# Substitutions in a minibinder against a response regulatory domain-containing protein

The target is a response regulatory domain-containing protein.

Target sequence: MESKKFKVIIVEDVKLELKGTEEIFRHEIPNAEVIGTAMTENEFWELLKVHTPDMVLLDLGLGGSTTIGVDICSSLRKNHPEIKVLIFTGEVLNEKLWVDVLNAGADGIILKTGELLTATDVQAVMDGKKLVFNYPILEKIIERFKQSVAQEQRRQEAIINYDIDEYDERLLRHLALGYTKEMITNLKGMPFGVKSIEKRQNDLINRLFTINERSGVNACRLVTRALELRIIDIDNLEPDEE

Starting binder sequence: RSKKDILFEVVMDIFQIKDKRKRRKYKRMFDKVYEEVMAEAGGMSEKEILYPLLHDFIQPLVDDLRSQ

Predicted complex (target, then binder):
């Protein structure tokens, strides 16, 4: 039984990729048909004057920049809210780009691989689901989660192995942020004077370095060692309050 | 930090959600989804739990972000 096909315009500036995407629709996505293709922003707007698509399949990397694709998405959300926008891109999706695409109003984001786009994805977007993810995006989130768990485990082991208390951690973290010992005495959770901070720093050197390594260790070298041992985390260096 | 807290923070970092009021809202949403998934988790591996947890949390999260 033939059902109505969703009308799709593809926006993609690389001819080989555009042809490959058309083949995906022809062979793998029976619930949709491509009614036009555009390789530039101008071509896309001209197509929209003569066609009424249900969906725009939009590559972010038009002209070597994600700005054009995000701007097209924003304009479609503003001026044609009935048209669903599905991002289909090979661009490396960092956290900033995710936020940009979501703020632009995309109805889905799918990373290009050999077989990512499916009829189920198209149907889900057209059914009004607000975000359609494919499997590789979830794998990326899970990978970062596993890395963060492993790093936290190593940090907890180092804290035990080197007898690091909360004041030791706080001292090391603020040294890494470039605080002087005087500045550290002004922190809310550091009830110590400069001489006590110096003694604590020297005690840390004795715990984190072997006898053969200790000579000439300064704050910079101490911070580097604390990072190597995972006692402090470069991604969680936030100052405490004064 | 627990694994639960780490997962929440990874999602917040990926979506660049830094506003404290939004983070408190999304933490409550996350905790609710987490409890629902864990209630049904008998016999499931960690990987089998993470996919539905992330899917069930991220959909309402993005819906809320886009409504603003």
């Amino acid at each position: 039984m033939e059902s109505k096909k969703f009308k799709v315009i593809i926006v993609e500036d690389v001819k080989l990729e555009l042809k490959g995407t058309e083949e995906i629709f022809r062979h793998e996505i029976p619930n949709a048909e491509v009614i036009g293709t555009a390789m530039t922003e101008n071509e896309f707007w001209e197509l929209l004057k003569v066609h009424t698509p249900d969906m725009v399949l939009l590559d972010l990397g038009l002209g070597g920049s994600t700005t054009i694709g995000v701007d097209i998405c924003s304009s479609l959300r503003k001026n044609h809210p009935e048209i669903k926008v599905l991002i289909f891109t090979g661009e490396v999706l960092n956290e900033k780009l995710w936020v940009d695409v979501l703020n632009a109003g995309a109805d889905g984001i799918i990373l290009k691989t050999g077989e990512l786009l499916t009829a189920t994805d198209v149907q889900a977007v057209m059914d009004g689901k607000k975000l359609v993810f494919n499997y590789p995006i979830l794998e990326k989130i899970i990978e970062r989660f596993k890395q963060s768990v492993a790093q936290e485990q190593r940090r907890q082991e180092a804290i035990i192995n080197y007898d690091i208390d909360e004041y030791d951690e706080r001292l090391l973290r603020h040294l890494a942020l470039g605080y002087t010992k005087e500045m550290i005495t002004n922190l809310k959770g550091m009830p110590f004077g400069v001489k006590s901070i110096e003694k604590r720093q020297n005690d840390l050197i004795n715990r984190l370095f072997t006898i053969n390594e200790r000579s000439g260790v300064n704050a910079c070298r101490l911070v580097t060692r604390a990072l190597e041992l995972r006692i402090i985390d470069i991604d969680n260096l936030e100052p405490d309050e004064e | 930090r627990s694994k639960k807290d780490i997962l929440f923070e990874v999602v917040m970092d990926i979506f660049q959600i830094k506003d404290k009021r939004k983070r408190r809202k999304y933490k409550r949403m996350f905790d609710k989804v987490y409890e629902e998934v864990m209630a049904e988790a008998g016999g499931m591996s960690e990987k089998e739990i993470l996919y539905p947890l992330l899917h069930d949390f991220i959909q309402p999260l993005v819906d809320d972000l886009r409504s603003q």

All structures here are computer models, and every effect on binding is predicted from them rather than measured.

## p.Ile6Glu/p.Leu7Phe/p.Leu50Ile

Problem: Binder Ile6 rests against target Phe145, Ser148, Val149 and Glu152. Binder Leu7 and Leu50 also meet target Phe145, with Leu50 reaching Ile142. Which way does predicted affinity move with p.Ile6Glu/p.Leu7Phe/p.Leu50Ile?

Solution: Sharply downward, and no reliable binding pose emerges. Adding charge and reshaping side chains around a hydrophobic patch probably spoils the fit, though no single substitution can be blamed.

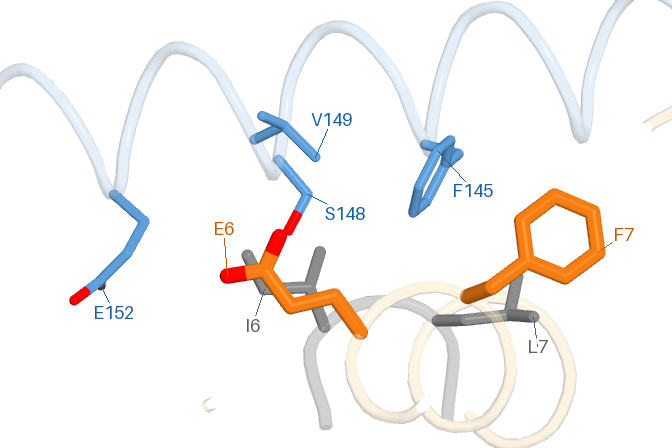
p.Ile6Glu/p.Leu7Phe near target Phe145, Ser148, Val149 and Glu152, with old side chains gray, new ones orange and target residues blue. The close-ups each come from a single predicted structure, whose polar contacts are dashed; only those that persist from model to model count as bonds in the text.

## p.Arg1Ser

Problem: Binder Arg1 lies against target Glu152, forming a salt bridge and a backbone hydrogen bond. Is p.Arg1Ser likely to reinforce the interaction?

Solution: Yes, it is predicted to. Ser1 only grazes target Glu152. Elsewhere, binder His55 gains contact with target Phe133, while binder Lys47 loses its salt bridge to target Glu139. The contacts do not clearly explain the gain, but the terminal salt bridge seems dispensable. This variant becomes the baseline.

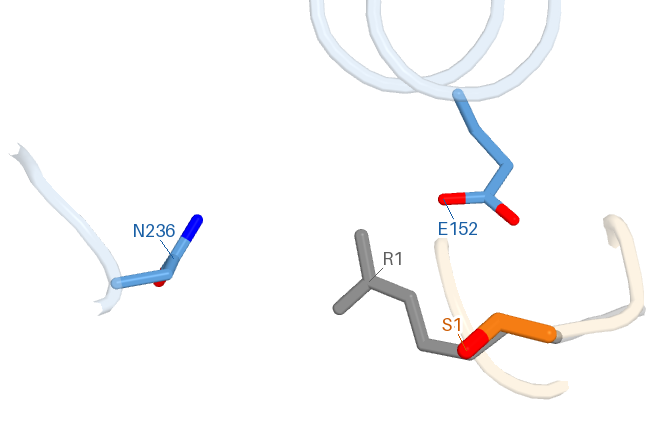
p.Arg1Ser beside target Glu152 and Asn236.

## p.Gln59Tyr

Problem: Binder Gln59, in helix 3, touches target Lys130 and hydrogen-bonds to the backbone of target Leu131. Does p.Gln59Tyr compromise binding relative to the baseline?

Solution: Yes, modelled binding weakens. Tyr59 lies against target Lys130, Leu131 and Phe133, but the hydrogen bond disappears, as do the contacts of binder Gln16 and His55 with target Val99 and Phe133. Aromatic packing apparently cannot replace a well-placed amide.

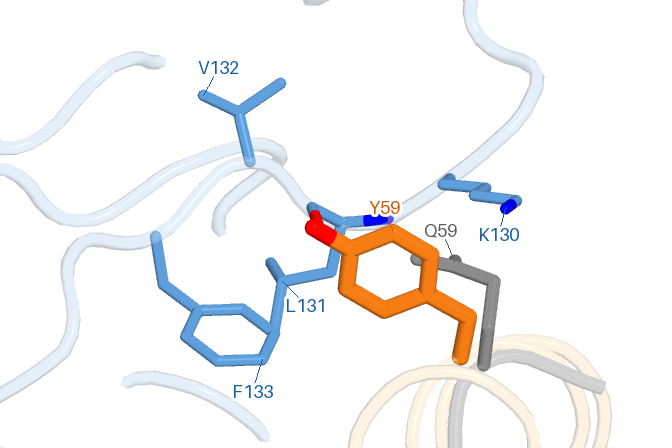
p.Gln59Tyr with target Lys130, Leu131, Val132 and Phe133.

## p.Gln59Met

Problem: Methionine is close in size to binder Gln59, whose amide bonds to the target's Leu131 backbone. With p.Gln59Met, is predicted binding increased, decreased or unchanged?

Solution: Decreased. Met59 touches target Lys130 and Leu131 without the hydrogen bond. Binder Asp63 gains contact with target Lys130, but binder His55 again leaves target Phe133. As with tyrosine, the missing bond is a likely cause.

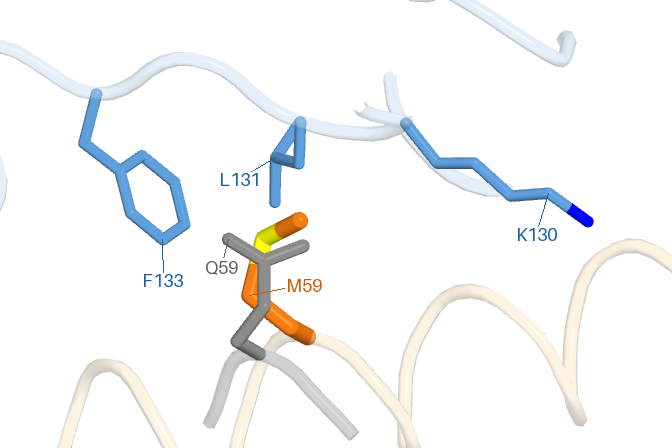
p.Gln59Met with target Lys130, Leu131 and Phe133.

## p.Tyr51Gln/p.Gln59Glu/p.Asp63Glu

Problem: Binder Tyr51 covers target Tyr135, Leu138, Glu139 and Ile142. Further along helix 3, Gln59 bonds to target Leu131, and Asp63 brushes target Lys130 and Leu131. How does p.Tyr51Gln/p.Gln59Glu/p.Asp63Glu affect the thermodynamic favourability of binding?

Solution: It goes down in the prediction. Gln51 keeps only target Tyr135, Glu63 meets target Lys130, and Glu59 finds no lasting partner. Charged glutamate cannot donate a hydrogen bond, which may contribute, though the substitutions are not separated here.

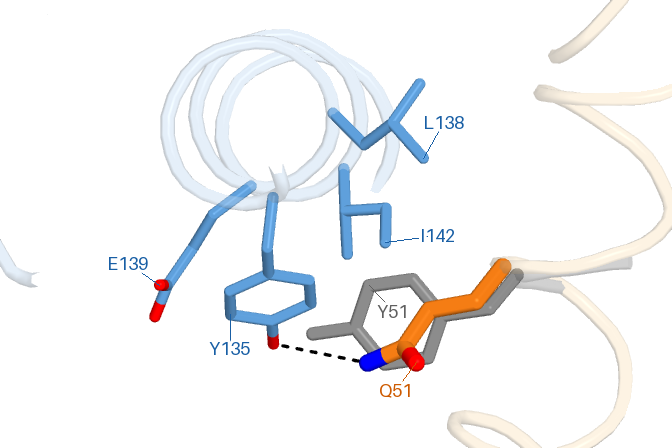
p.Tyr51Gln facing target Tyr135, Leu138, Glu139 and Ile142.

## p.Leu7Lys/p.Leu50Tyr/p.Asp63Leu

Problem: Binder Leu7 and Leu50 share target Phe145, Leu50 also meets target Ile142, and binder Asp63 skims target Lys130 and Leu131. Where does p.Leu7Lys/p.Leu50Tyr/p.Asp63Leu send predicted affinity?

Solution: Steeply downward. Lys7 and Tyr50 still touch target Phe145, and Tyr50 adds target Lys146, while Leu63 has no stable contact. Binder Lys3 and Ile6 lose Phe145 as binder Val11 and Leu54 pick it up. Added charge and bulk may force a poorer arrangement around that ring.

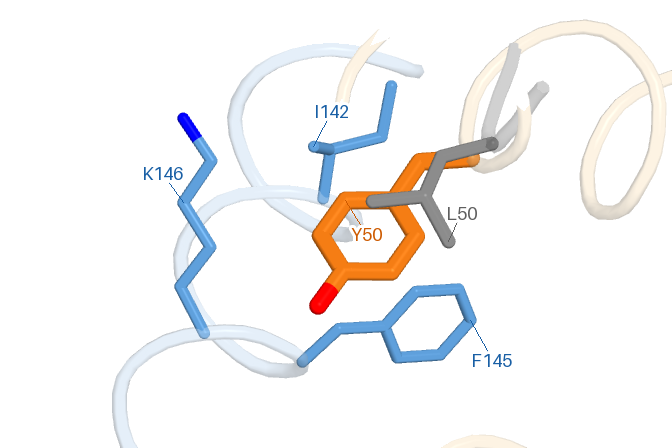
p.Leu50Tyr near target Ile142, Phe145 and Lys146.

## p.Ser45Thr/p.Tyr51Gln/p.Pro52Val

Problem: Binder Ser45, in a loop, and Pro52, in helix 3, make no persistent target contact. Binder Tyr51 spans target Tyr135, Leu138, Glu139 and Ile142. Is p.Ser45Thr/p.Tyr51Gln/p.Pro52Val likely to strengthen the interaction?

Solution: Yes, it is predicted to. Thr45 stays off the interface, while Gln51, Val52 and binder His55 all meet target Tyr135. Binder Leu54 gains target Leu138, and binder Lys47 regains its salt bridge to target Glu139. Binder Ile14 loses target Arg144, and binder Arg66 its salt bridge to target Asp107.

Replacing proline restores a backbone NH and may let the helix settle better, but the credit belongs to the set. All three substitutions join p.Arg1Ser in the baseline.

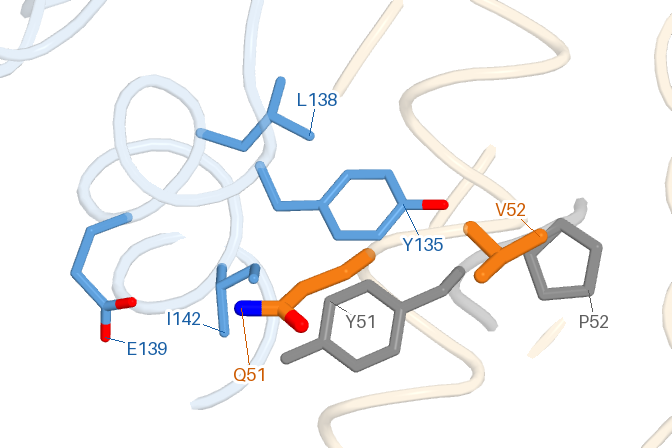
p.Tyr51Gln/p.Pro52Val with target Tyr135, Leu138, Glu139 and Ile142.

## p.Gln51Ala

Problem: Binder Gln51 now leans on target Tyr135. Does p.Gln51Ala compromise binding?

Solution: Yes, the model predicts a loss. Ala51 touches target Leu138 instead. Binder Lys47 picks up a hydrogen bond to target Tyr135, but binder Val52, Leu54 and Ile14 lose target Tyr135, Ile142 and Glu95, respectively. Alanine may be too short to support the surrounding packing.

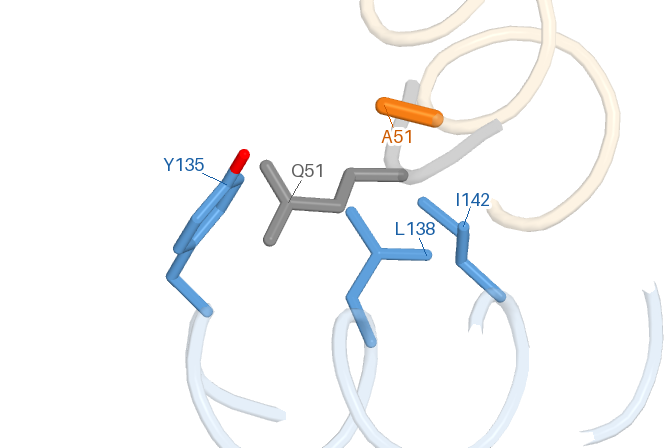
p.Gln51Ala near target Tyr135, Leu138 and Ile142.

## p.Lys3Phe/p.Leu7Arg/p.Ile14Tyr

Problem: In binder helix 1, Lys3 touches target Phe145 and Val149, Leu7 touches target Phe145, and Ile14 touches target Glu95 and Ile141. Does p.Lys3Phe/p.Leu7Arg/p.Ile14Tyr leave predicted binding increased, decreased or unchanged?

Solution: Greatly decreased, with no dependable model of the complex. The new rings may crowd the interface, and arginine puts charge at a hydrophobic contact. Their separate effects are unknown.

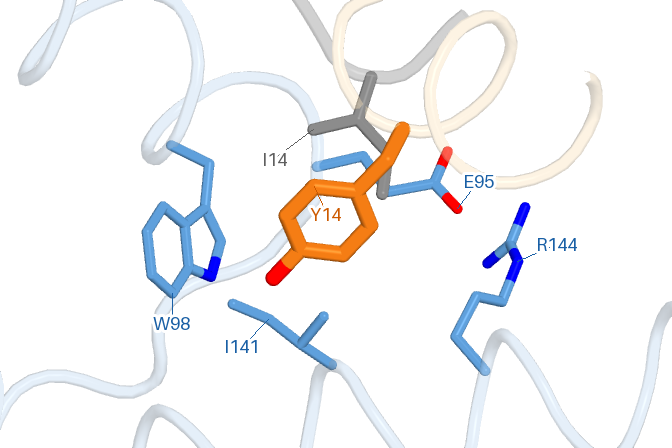
p.Ile14Tyr with target Glu95, Trp98, Ile141 and Arg144.

## p.Gln51Ala/p.Val52Ala/p.Asp63Glu

Problem: Binder Gln51 and Val52 both contact target Tyr135, and binder Asp63 contacts target Lys130. What does p.Gln51Ala/p.Val52Ala/p.Asp63Glu do to the computed favourability of binding?

Solution: It goes down. Glu63 keeps target Lys130, but Ala51 only brushes target Leu138 and Ile142, and Ala52 loses touch. Binder His55 also leaves target Tyr135, although binder Lys47 bonds to it. Thinner packing is a plausible cause, consistent with p.Gln51Ala alone.

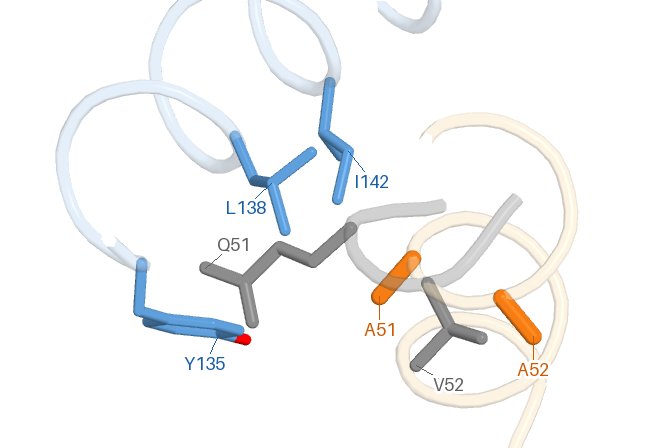
p.Gln51Ala/p.Val52Ala near target Tyr135, Leu138 and Ile142.

## p.Asp13Phe

Problem: Binder Asp13, in helix 1, forms a salt bridge with target Arg144 and sits near the like-charged target Glu95. Which way does predicted affinity move with p.Asp13Phe?

Solution: Far downward, leaving no credible pose. Any relief from repulsion seems outweighed by losing the salt bridge, by wedging a large ring among charged residues, or both.

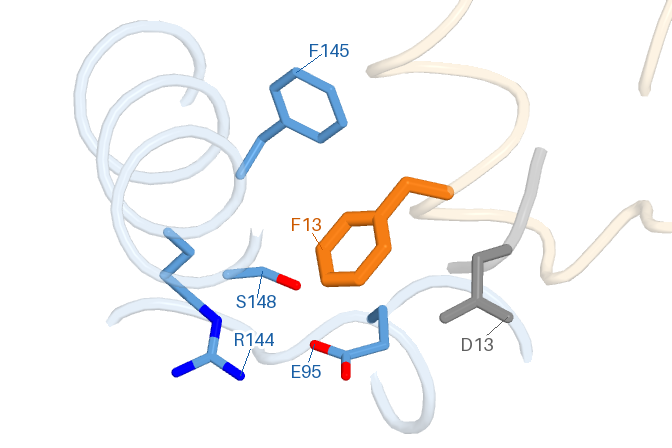
p.Asp13Phe among target Glu95, Arg144, Phe145 and Ser148.

## p.Val52Pro/p.Asp56Asn/p.Asp63Glu

Problem: In binder helix 3, Val52 meets target Tyr135, Asp56 has no regular target partner, and Asp63 meets target Lys130. Is p.Val52Pro/p.Asp56Asn/p.Asp63Glu likely to reinforce the interaction?

Solution: No, it is predicted to undermine it severely. Glu63 retains target Lys130, but neither Pro52 nor Asn56 holds a contact. Binder Lys47, His55 and Ile14 lose their links to target Glu139, Phe133 and Glu95, respectively. The returning proline may distort the helix, though it is not tested alone.

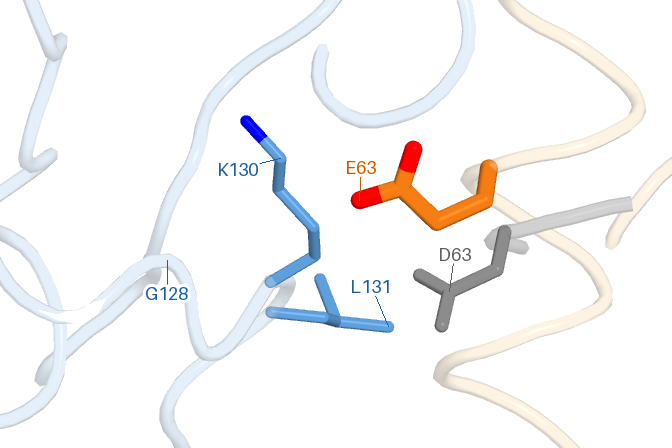
p.Asp63Glu near target Gly128, Lys130 and Leu131.

## p.Val10Glu/p.Leu54Gly/p.Asp63Trp

Problem: Binder Val10 rests on target Arg144, binder Leu54 on target Leu138, Ile141 and Ile142, and binder Asp63 on target Lys130. Does p.Val10Glu/p.Leu54Gly/p.Asp63Trp compromise binding?

Solution: Yes, predicted binding drops heavily and no convincing pose remains. Glycine removes a central hydrophobic side chain and tends to destabilize helices, making it a suspect, but the other substitutions could also contribute.

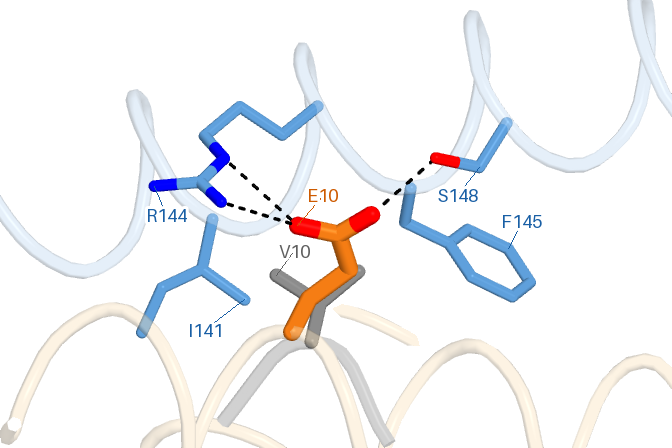
p.Val10Glu with target Ile141, Arg144, Phe145 and Ser148.

## p.Gln16Glu

Problem: Binder Gln16, in the loop after helix 1, touches target Val99. With p.Gln16Glu, is predicted binding increased, decreased or unchanged?

Solution: Essentially unchanged. Glu16 makes no lasting contact, and binder Asp63 slips off target Lys130, suggesting that both contacts contribute little. The baseline keeps Gln16.

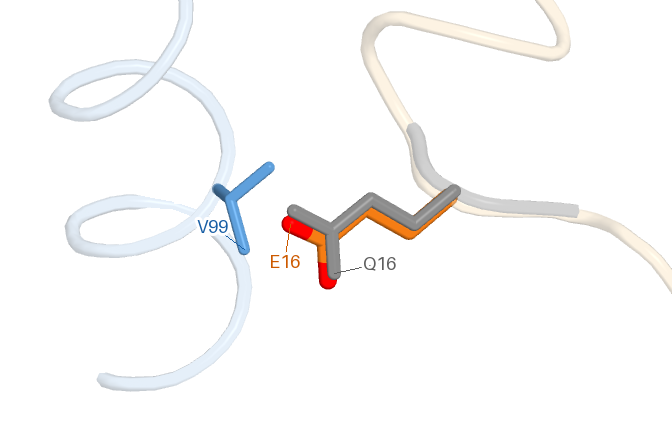
p.Gln16Glu beside target Val99.

## p.Leu7Lys

Problem: Binder Leu7 sits against the ring of target Phe145. How does p.Leu7Lys alone affect the computed favourability of binding?

Solution: It falls steeply, and the binder cannot be placed with confidence. Lysine is probably costly to shield from water here. This suggests the substitution could by itself account for the loss in the earlier combination containing it.

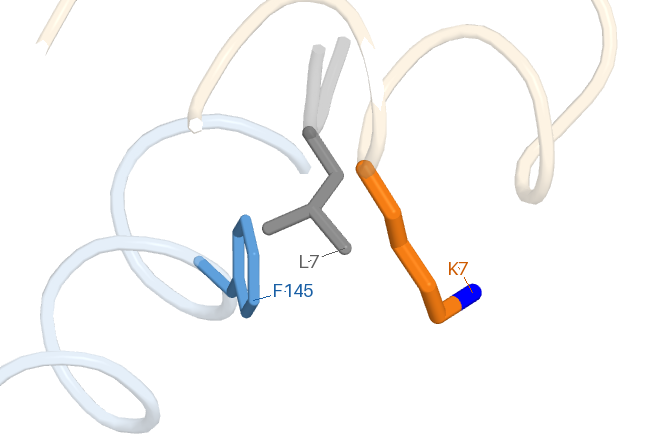
p.Leu7Lys beside target Phe145.

## p.Lys47Arg

Problem: Binder Lys47, in helix 3, forms a salt bridge with target Glu139. Which way does predicted affinity move with p.Lys47Arg?

Solution: It stays about level. Arg47 keeps the salt bridge and adds contact with target Ile142, but approaches the positive target Lys146, while binder Asp63 loses target Lys130. These effects may cancel. The baseline keeps Lys47.

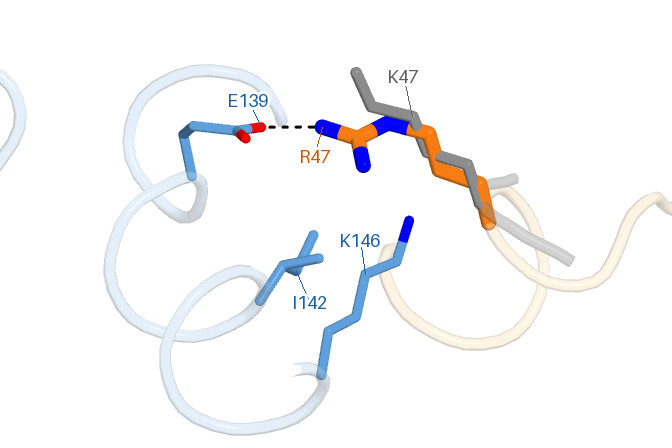
p.Lys47Arg with target Glu139, Ile142 and Lys146.

## The resulting design

The best design carries p.Arg1Ser/p.Ser45Thr/p.Tyr51Gln/p.Pro52Val. It is predicted to bind far better than the start, and its interface is modelled with confidence.

Final binder sequence: SSKKDILFEVVMDIFQIKDKRKRRKYKRMFDKVYEEVMAEAGGMTEKEILQVLLHDFIQPLVDDLRSQ

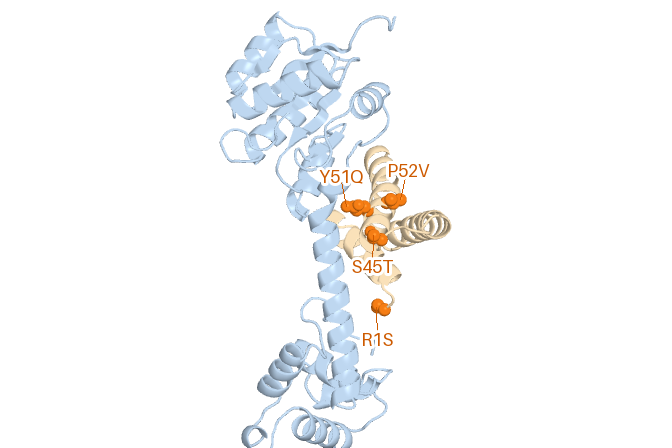
The whole final complex, with the target pale blue, the binder pale orange and side chains that differ from the start as orange spheres.

## What this target wants from a binder

The predictions favor aliphatic side chains against the target's Leu138, Ile141, Ile142, Phe145 and Val149, supplied by binder Ile6, Leu7, Ile14, Leu50 and Leu54. The evidence is most direct for Leu7, since the others change only in combinations. Binder Phe15, Ile58 and Val62, never varied, extend the hydrophobic contact to target Trp98, Leu102, Leu131 and Phe133.

They also favor specific polar partners: binder Asp13 opposite target Arg144, and binder Gln59 bonding to the backbone of target Leu131. Around target Tyr135, the preferred combination is binder Gln51 and Val52, with His55 alongside. Serine does better than arginine at binder position 1, position 47 accepts lysine or arginine, and position 16 accepts glutamine or glutamate.

On the binder, the models argue against a positive charge at position 7, phenylalanine at 13, alanine at 51 and losing the amide at 59. More tentatively, they disfavor proline at 52 and glycine at 54.